# Mutations at the interface of a LolA minibinder

The target was the outer membrane lipoprotein carrier protein LolA from Ignavibacteriota.

Target sequence: MKKFLLLFFVLCVSTLFAQTKDAEKILDAVKKKFDAVRDYEVDVSIKLDFEFVKMPDTKAKIYFKQPDKVKIDSKGFAMLPKQSLNFSPKQFLNGKYTAIYVKTETVDGSKLDVVKIIPESDSAGIVLSTLWIEQAQSVIRKIETTSKRAGTVKIELSYDNKNLGLPSQLKFTFSAEKSQQQNASPGNKDDQDEHNIRWRDRSELSGSVIVTYSNYKINKGMPDSFFEEKKK

Starting binder sequence: EKSLLEELKELLEELKKHHTDDNTKKLIEFVKQAIRWVEAYEDDDDDDDDDDNSNIFVILLFSAFTILLAYYYKYYIIPPFFQ

All structures and outcomes were computed predictions, and none was measured in an experiment.

## The binder's acidic loop

Design 1 changed D to N at position 51 and S to P at position 54 of the starting binder, which had no reliable pose. The predicted interaction gained strength, and this became the working design. P54 lay against target Y97, I117 and P119, while N51 grazed target N94 and G95. Proline may have stiffened the loop while offering a nonpolar surface, though neither mutation was tested alone.

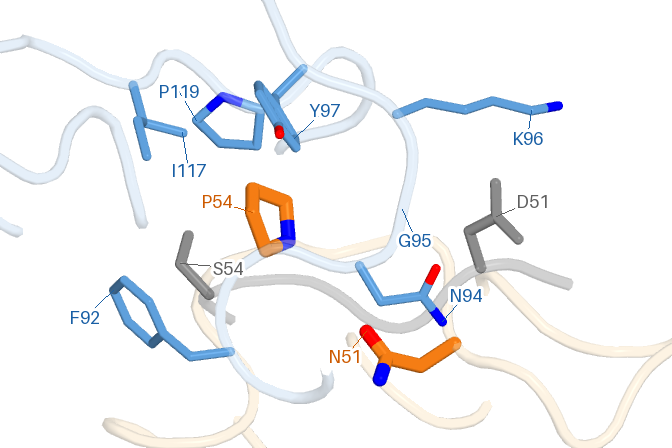
S to P at position 54 and D to N at 51 (old side chains gray, new orange), with target N94, Y97, I117 and P119 (blue). The close-ups each come from a single predicted structure, whose polar contacts are dashed; a bond that most other predictions lack is treated as absent in the text.

## Helices 2 and 3

Design 2 changed Q to L at position 33, I to V at 56 and F to Y at 62. Q33 had touched target A150, I56 target Q91, and F62 target F172 and F174. The predicted outcome was essentially unchanged affinity, and nothing was kept. L33 and Y62 retained their partners, while V56 lost its contact, which was perhaps dispensable.

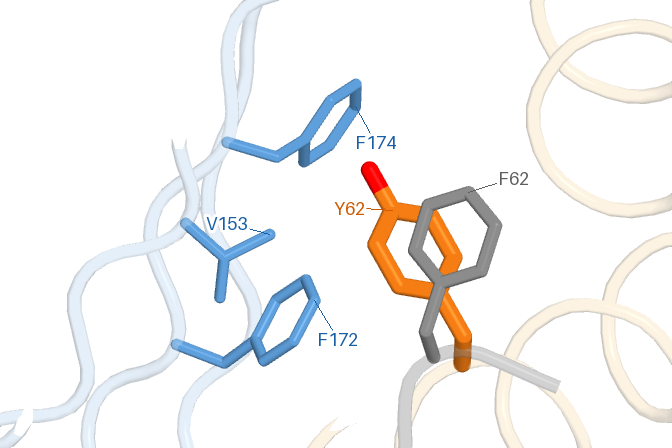
F to Y at position 62, with target V153, F172 and F174.

Design 3 changed F to W at position 65 and L to I at 69. F65 had rested on target L85, F172, V209 and V211, and L69 on target L48 and F50. The pair was predicted to hinder binding. No reliable pose emerged, possibly because the larger ring or β-branched isoleucine disturbed hydrophobic packing.

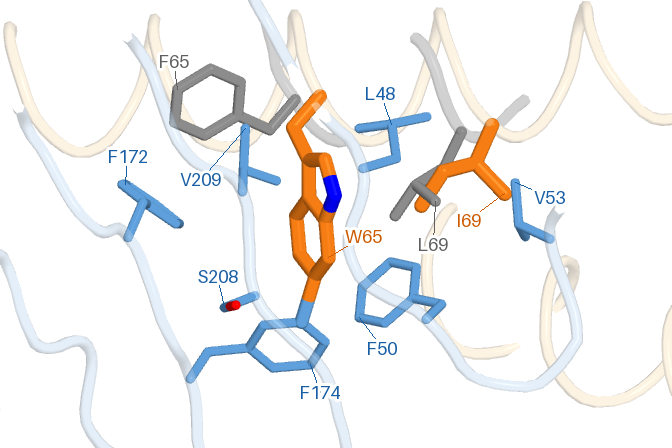
F to W at position 65 and L to I at 69, with target L48, F50, F172 and V209.

Design 4 changed Q to H at position 33, F to M at 65 and L to E at 68, where leucine had touched target I46, L48 and L80. Modelled affinity slipped, and the pose became uncertain. Placing a charge among aliphatic side chains was a plausible cost.

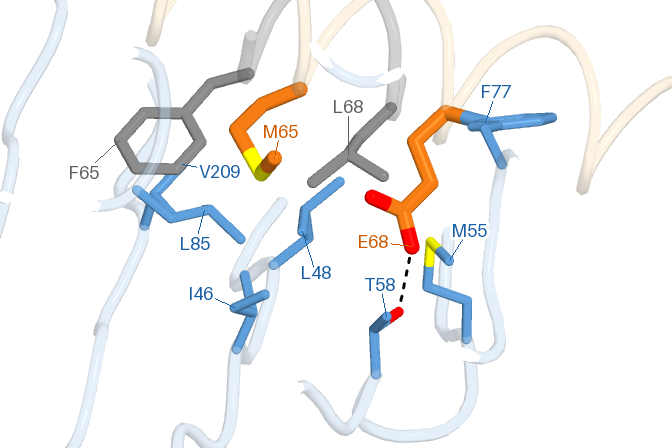
F to M at position 65 and L to E at 68, with target I46, L48 and L85.

Design 5 changed Q to M at position 33, I to A at 56, F to Q at 65 and Y to F at 72. Y72 had covered target V53 to M55 and hydrogen-bonded to the target's K54 backbone. Predicted binding was reduced, with no dependable pose. Polar glutamine in a hydrophobic site, or the missing tyrosine hydroxyl, may have contributed.

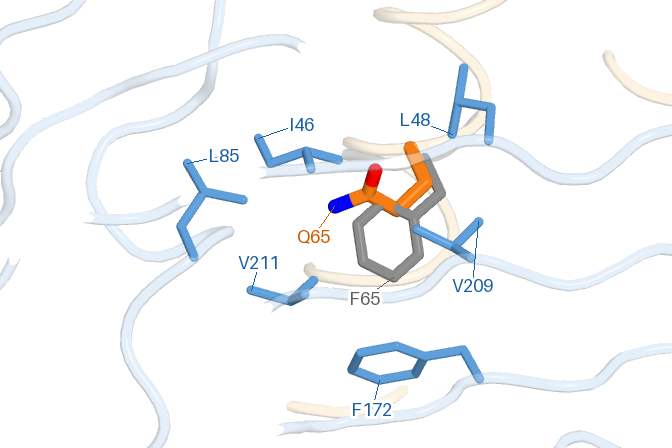
F to Q at position 65, with target L85, F172, V209 and V211.

Design 6 changed F to L at position 57, L to W at 68, L to Y at 69 and Y to W at 71. F57 had contacted target F87, F92 and I155, and Y71 target F77. The modelled complex bound far less tightly and had no clear pose. Three enlarged side chains may have crowded the helix face.

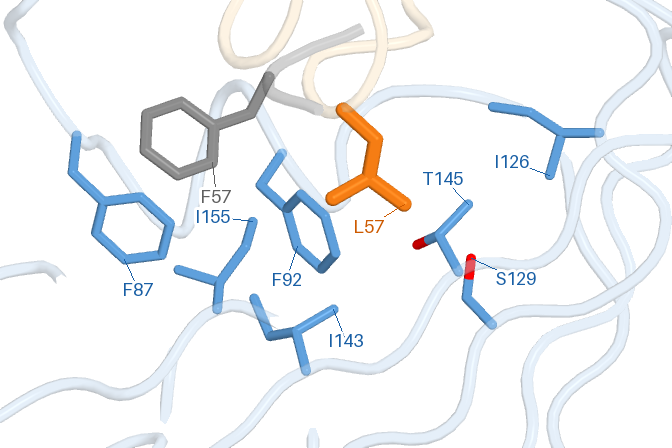
F to L at position 57, with target F87, F92 and I155.

Design 7 changed Q to S at position 33, A to D at 40 and L to I at 69. A40 had touched target A124. The predicted interaction gained strength, and all three mutations entered the working design. S33 hydrogen-bonded to the backbone of target A150, while D40 hydrogen-bonded to target S147 and formed a salt bridge with target R149. Since I69 kept leucine's partners, the new polar contacts seemed the likelier cause.

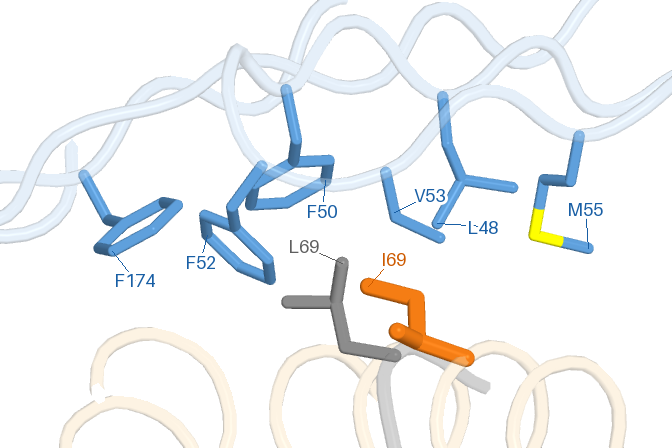
L to I at position 69, with target L48 and F50.

## The middle of helix 3 and the loop

Design 8 changed N to Q at position 53 and F to W at 65. N53 had grazed target Q91 and P119, and F65 had touched target I46, F172, V209 and V211. The predicted outcome was a large loss of affinity, without a reliable pose. As in design 3, tryptophan may have fitted poorly in these surroundings.

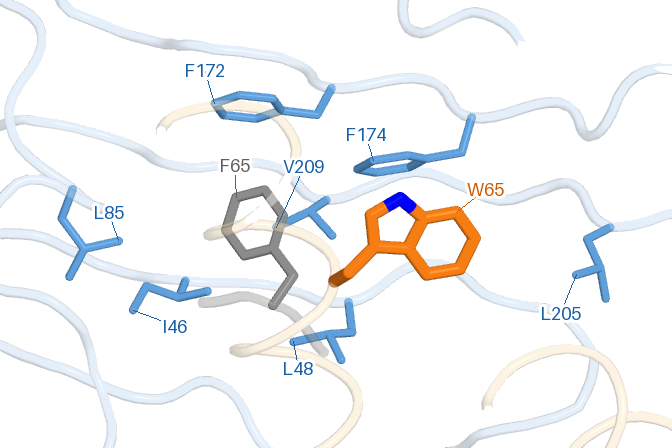
F to W at position 65, with target I46, F172 and V209.

Design 9 changed D to K at position 44, F to W at 65 and L to Y at 68. D44 had hydrogen-bonded to target S123, and L68 had touched target I46, F77 and L80. The set was predicted to help binding and was carried forward. In a shifted pose, W65 lay among hydrophobic residues and hydrogen-bonded to target S84, Y68 spread across target F77 to P81, and K44 met target D122. Tryptophan's fit apparently depended on the accompanying mutations.

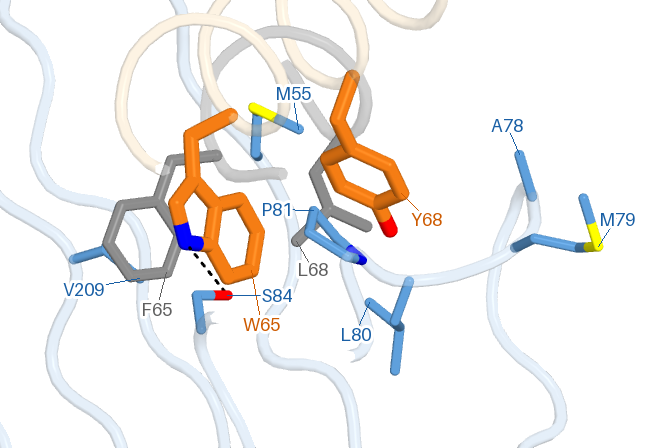
F to W at position 65 and L to Y at 68, with target M55, L80, P81 and S84.

## Helix 2, the loop and the start of helix 3

Design 10 changed E to I at position 29, D to S at 50 and V to A at 58. E29 had hydrogen-bonded to target S179, D50 had grazed target K96, and V58 had touched target T145 and V153. Computed affinity fell steeply. A58 kept its partners, but the S179 bonds vanished, as did a backbone bond between binder D52 and target K96. The loop may have loosened, though no single cause was isolated.

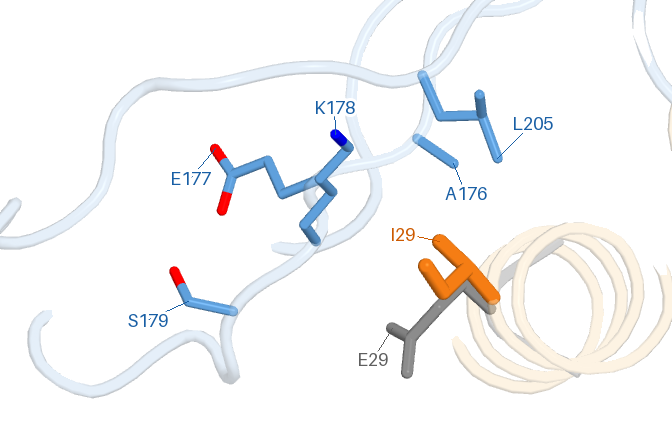
E to I at position 29, with target K178, S179 and L205.

Design 11 changed L to D at position 27, F to W at 30, N to L at 55 and Y to I at 75. L27 and F30 had shared target F52, N55 had hydrogen-bonded to target V127 and S129, and Y75 had no lasting partner. Predicted binding was greatly reduced, and the pose was unresolved. Charge or bulk beside target F52, or the lost hydrogen bonds, could explain this.

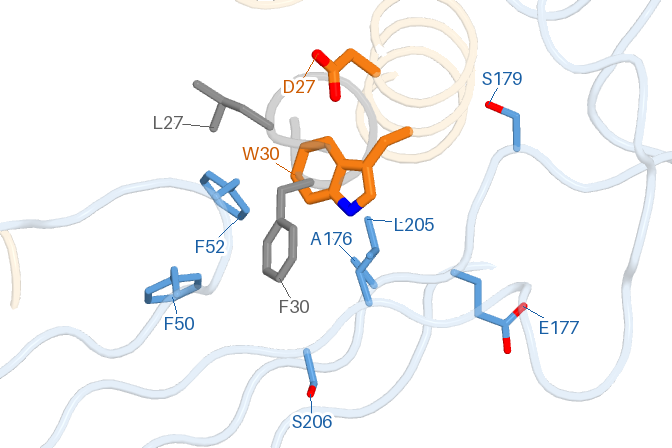
F to W at position 30 and L to D at 27, overlaid on the earlier pose, with target F50, F52 and L205.

Design 12 changed N to D at position 53, N to Y at 55, F to P at 57 and V to A at 58. N53 had touched target P119, and F57 target F87 and F92. The modelled complex bound far less tightly. The pose shifted, Y55 lay on target A124 and I126 without asparagine's hydrogen bonds, and P57 kept only target F87. Both losses probably mattered.

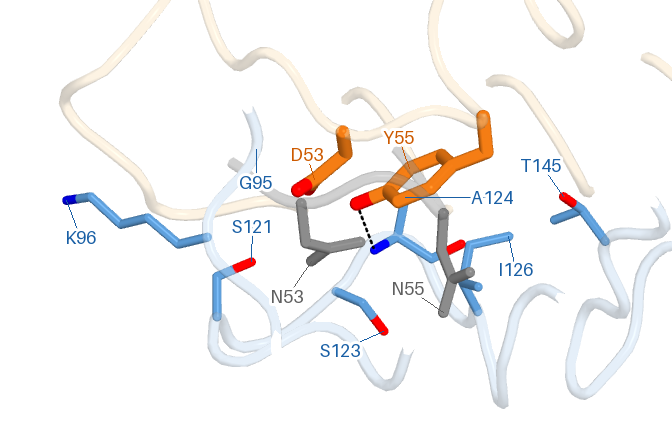
N to Y at position 55 and N to D at 53, with target G95, S121, A124 and I126.

Design 13 changed N to Q at position 53 and F to P at 57, beside target P119 and F87, respectively. The predicted interaction lost much of its strength. Q53 made no lasting contact, P57 only grazed target F92, and binder P54 left target Y97. Proline probably removed an aromatic anchor and may have distorted the helix's start.

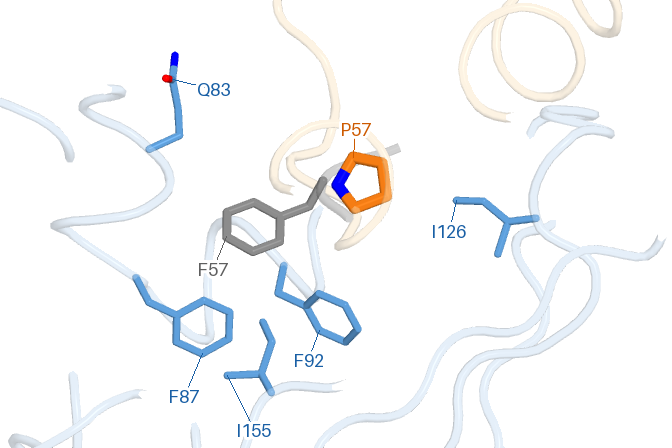
F to P at position 57, with target F87 and F92.

## The hydrophobic face of helix 3 and its flanks

Design 14 changed K to E at position 44, L to E at 61 and Y to F at 68. K44 had touched target D122, L61 target S84, F172 and F174, and Y68 target F77 to P81. The predicted outcome was a large loss of affinity, with no trustworthy pose. Glutamate likely suited neither an acidic neighbour nor an aromatic patch.

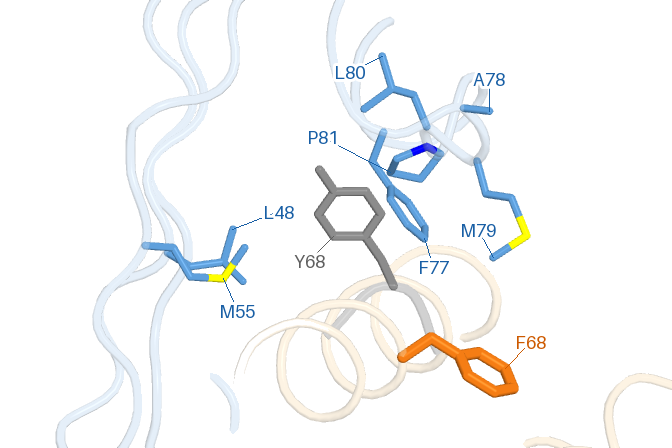
Y to F at position 68, with target M55, F77 and L80.

Design 15 changed D to I at position 52, F to W at 57 and A to I at 64. D52 had shared a backbone hydrogen bond with target K96, and A64 had touched target P81. The set was predicted to hinder binding severely. The binder could not be placed reliably, perhaps because positions 57 and 64 lacked room for larger residues.

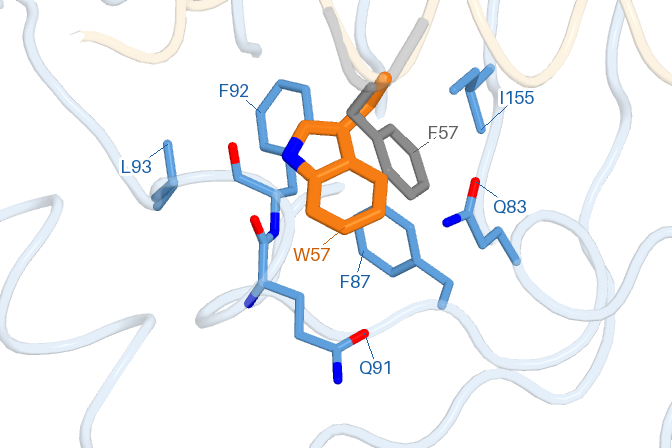
F to W at position 57, overlaid on the earlier pose, with target F87, F92 and I155.

Design 16 changed E to I at position 29, L to A at 61, A to G at 64 and Y to N at 71. The old residues' target contacts had included S179, F172, P81 and, lightly, F77, respectively. Modelled affinity climbed, and this became the working design. A61 still touched target F172 and F174, and binder F57 gained target S84 and I155, suggesting that smaller neighbours let it settle closer. I29 lay on target L205, so the S179 bonds appeared dispensable.

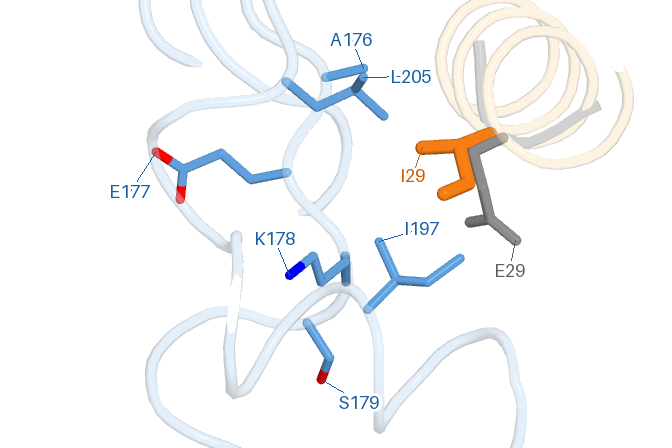
E to I at position 29, with target S179 and L205.

Design 17 changed K to L at position 25, L to Q at 27, A to Y at 61 and F to L at 62. K25 had no lasting partner, L27 had touched target F52, and A61 and F62 had shared target F174. Predicted binding was greatly reduced, leaving no clear pose. Tyrosine may have overfilled its site while Q27 and L62 weakened nonpolar packing.

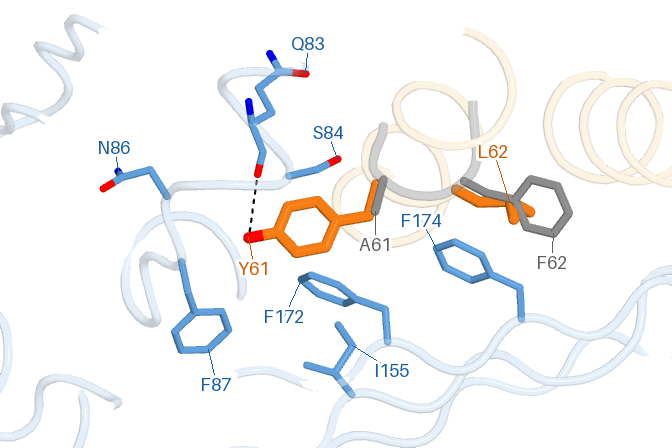
A to Y at position 61 and F to L at 62, with target S84, F172 and F174.

Design 18 changed N to Q at position 53 and V to A at 58. N53 had grazed target N94, P119 and S121, and V58 had touched target T145 and V153. The modelled complex bound about as tightly as the working design, which was retained. A58 kept both partners and Q53 remained peripheral. This tolerance suggested that other mutations drove the losses in designs 8, 10, 12 and 13.

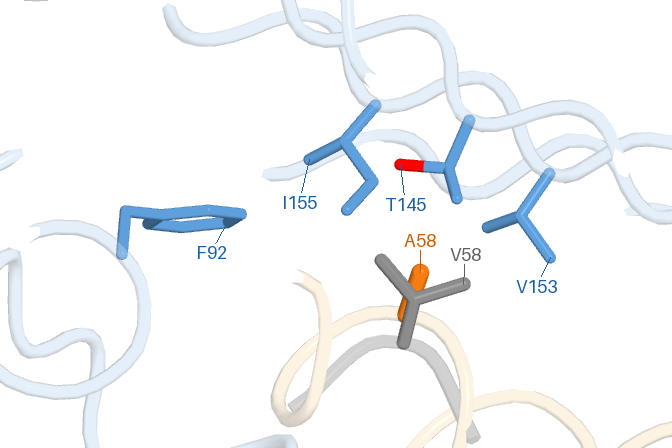
V to A at position 58, with target T145 and V153.

## The whole interface

Design 16 was the best overall, combining its mutations with those of designs 1, 7 and 9. It had a confident pose and was predicted to bind far better than the starting binder.

Final binder sequence: EKSLLEELKELLEELKKHHTDDNTKKLIIFVKSAIRWVEDYEDKDDDDDDNDNPNIFVILAFSGWTIYIANYYKYYIIPPFFQ

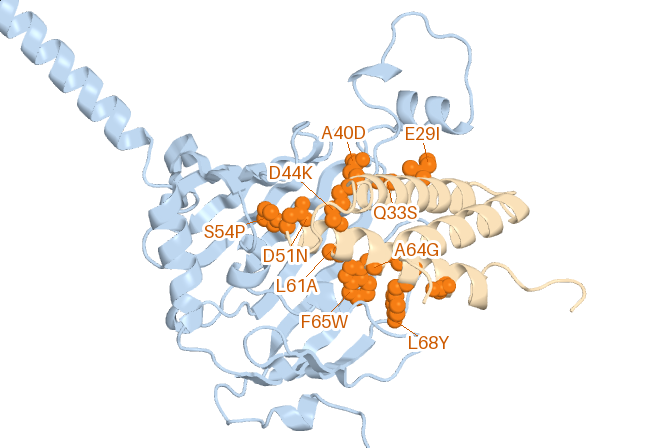
The final complex, with the target pale blue, the binder pale orange and side chains that differ from the start as orange spheres.

The predictions favored a largely hydrophobic helix 3 on the binder: F57 against target F87 and F92, an aromatic residue at 62 against target F174, an aliphatic one at 69 against target L48 and F50, and Y72 against target V53 and M55. W65, near target L80 and S84, was favored only alongside Y68 and K44. Small residues suited positions 61 and 64 between these large side chains.

Around this core, the predictions favored binder P54 on target Y97, nonpolar L27 and F30 on target F52, hydrogen bonds from S33 and N55, and acidic D40 opposite target R149.

They disfavored designs with charged or polar residues at binder positions 27, 61 or 65, glutamate at 68, bulk at 61 or 64, or replacements of N55 or F57. Because mutations always came in groups, each preference remained an inference.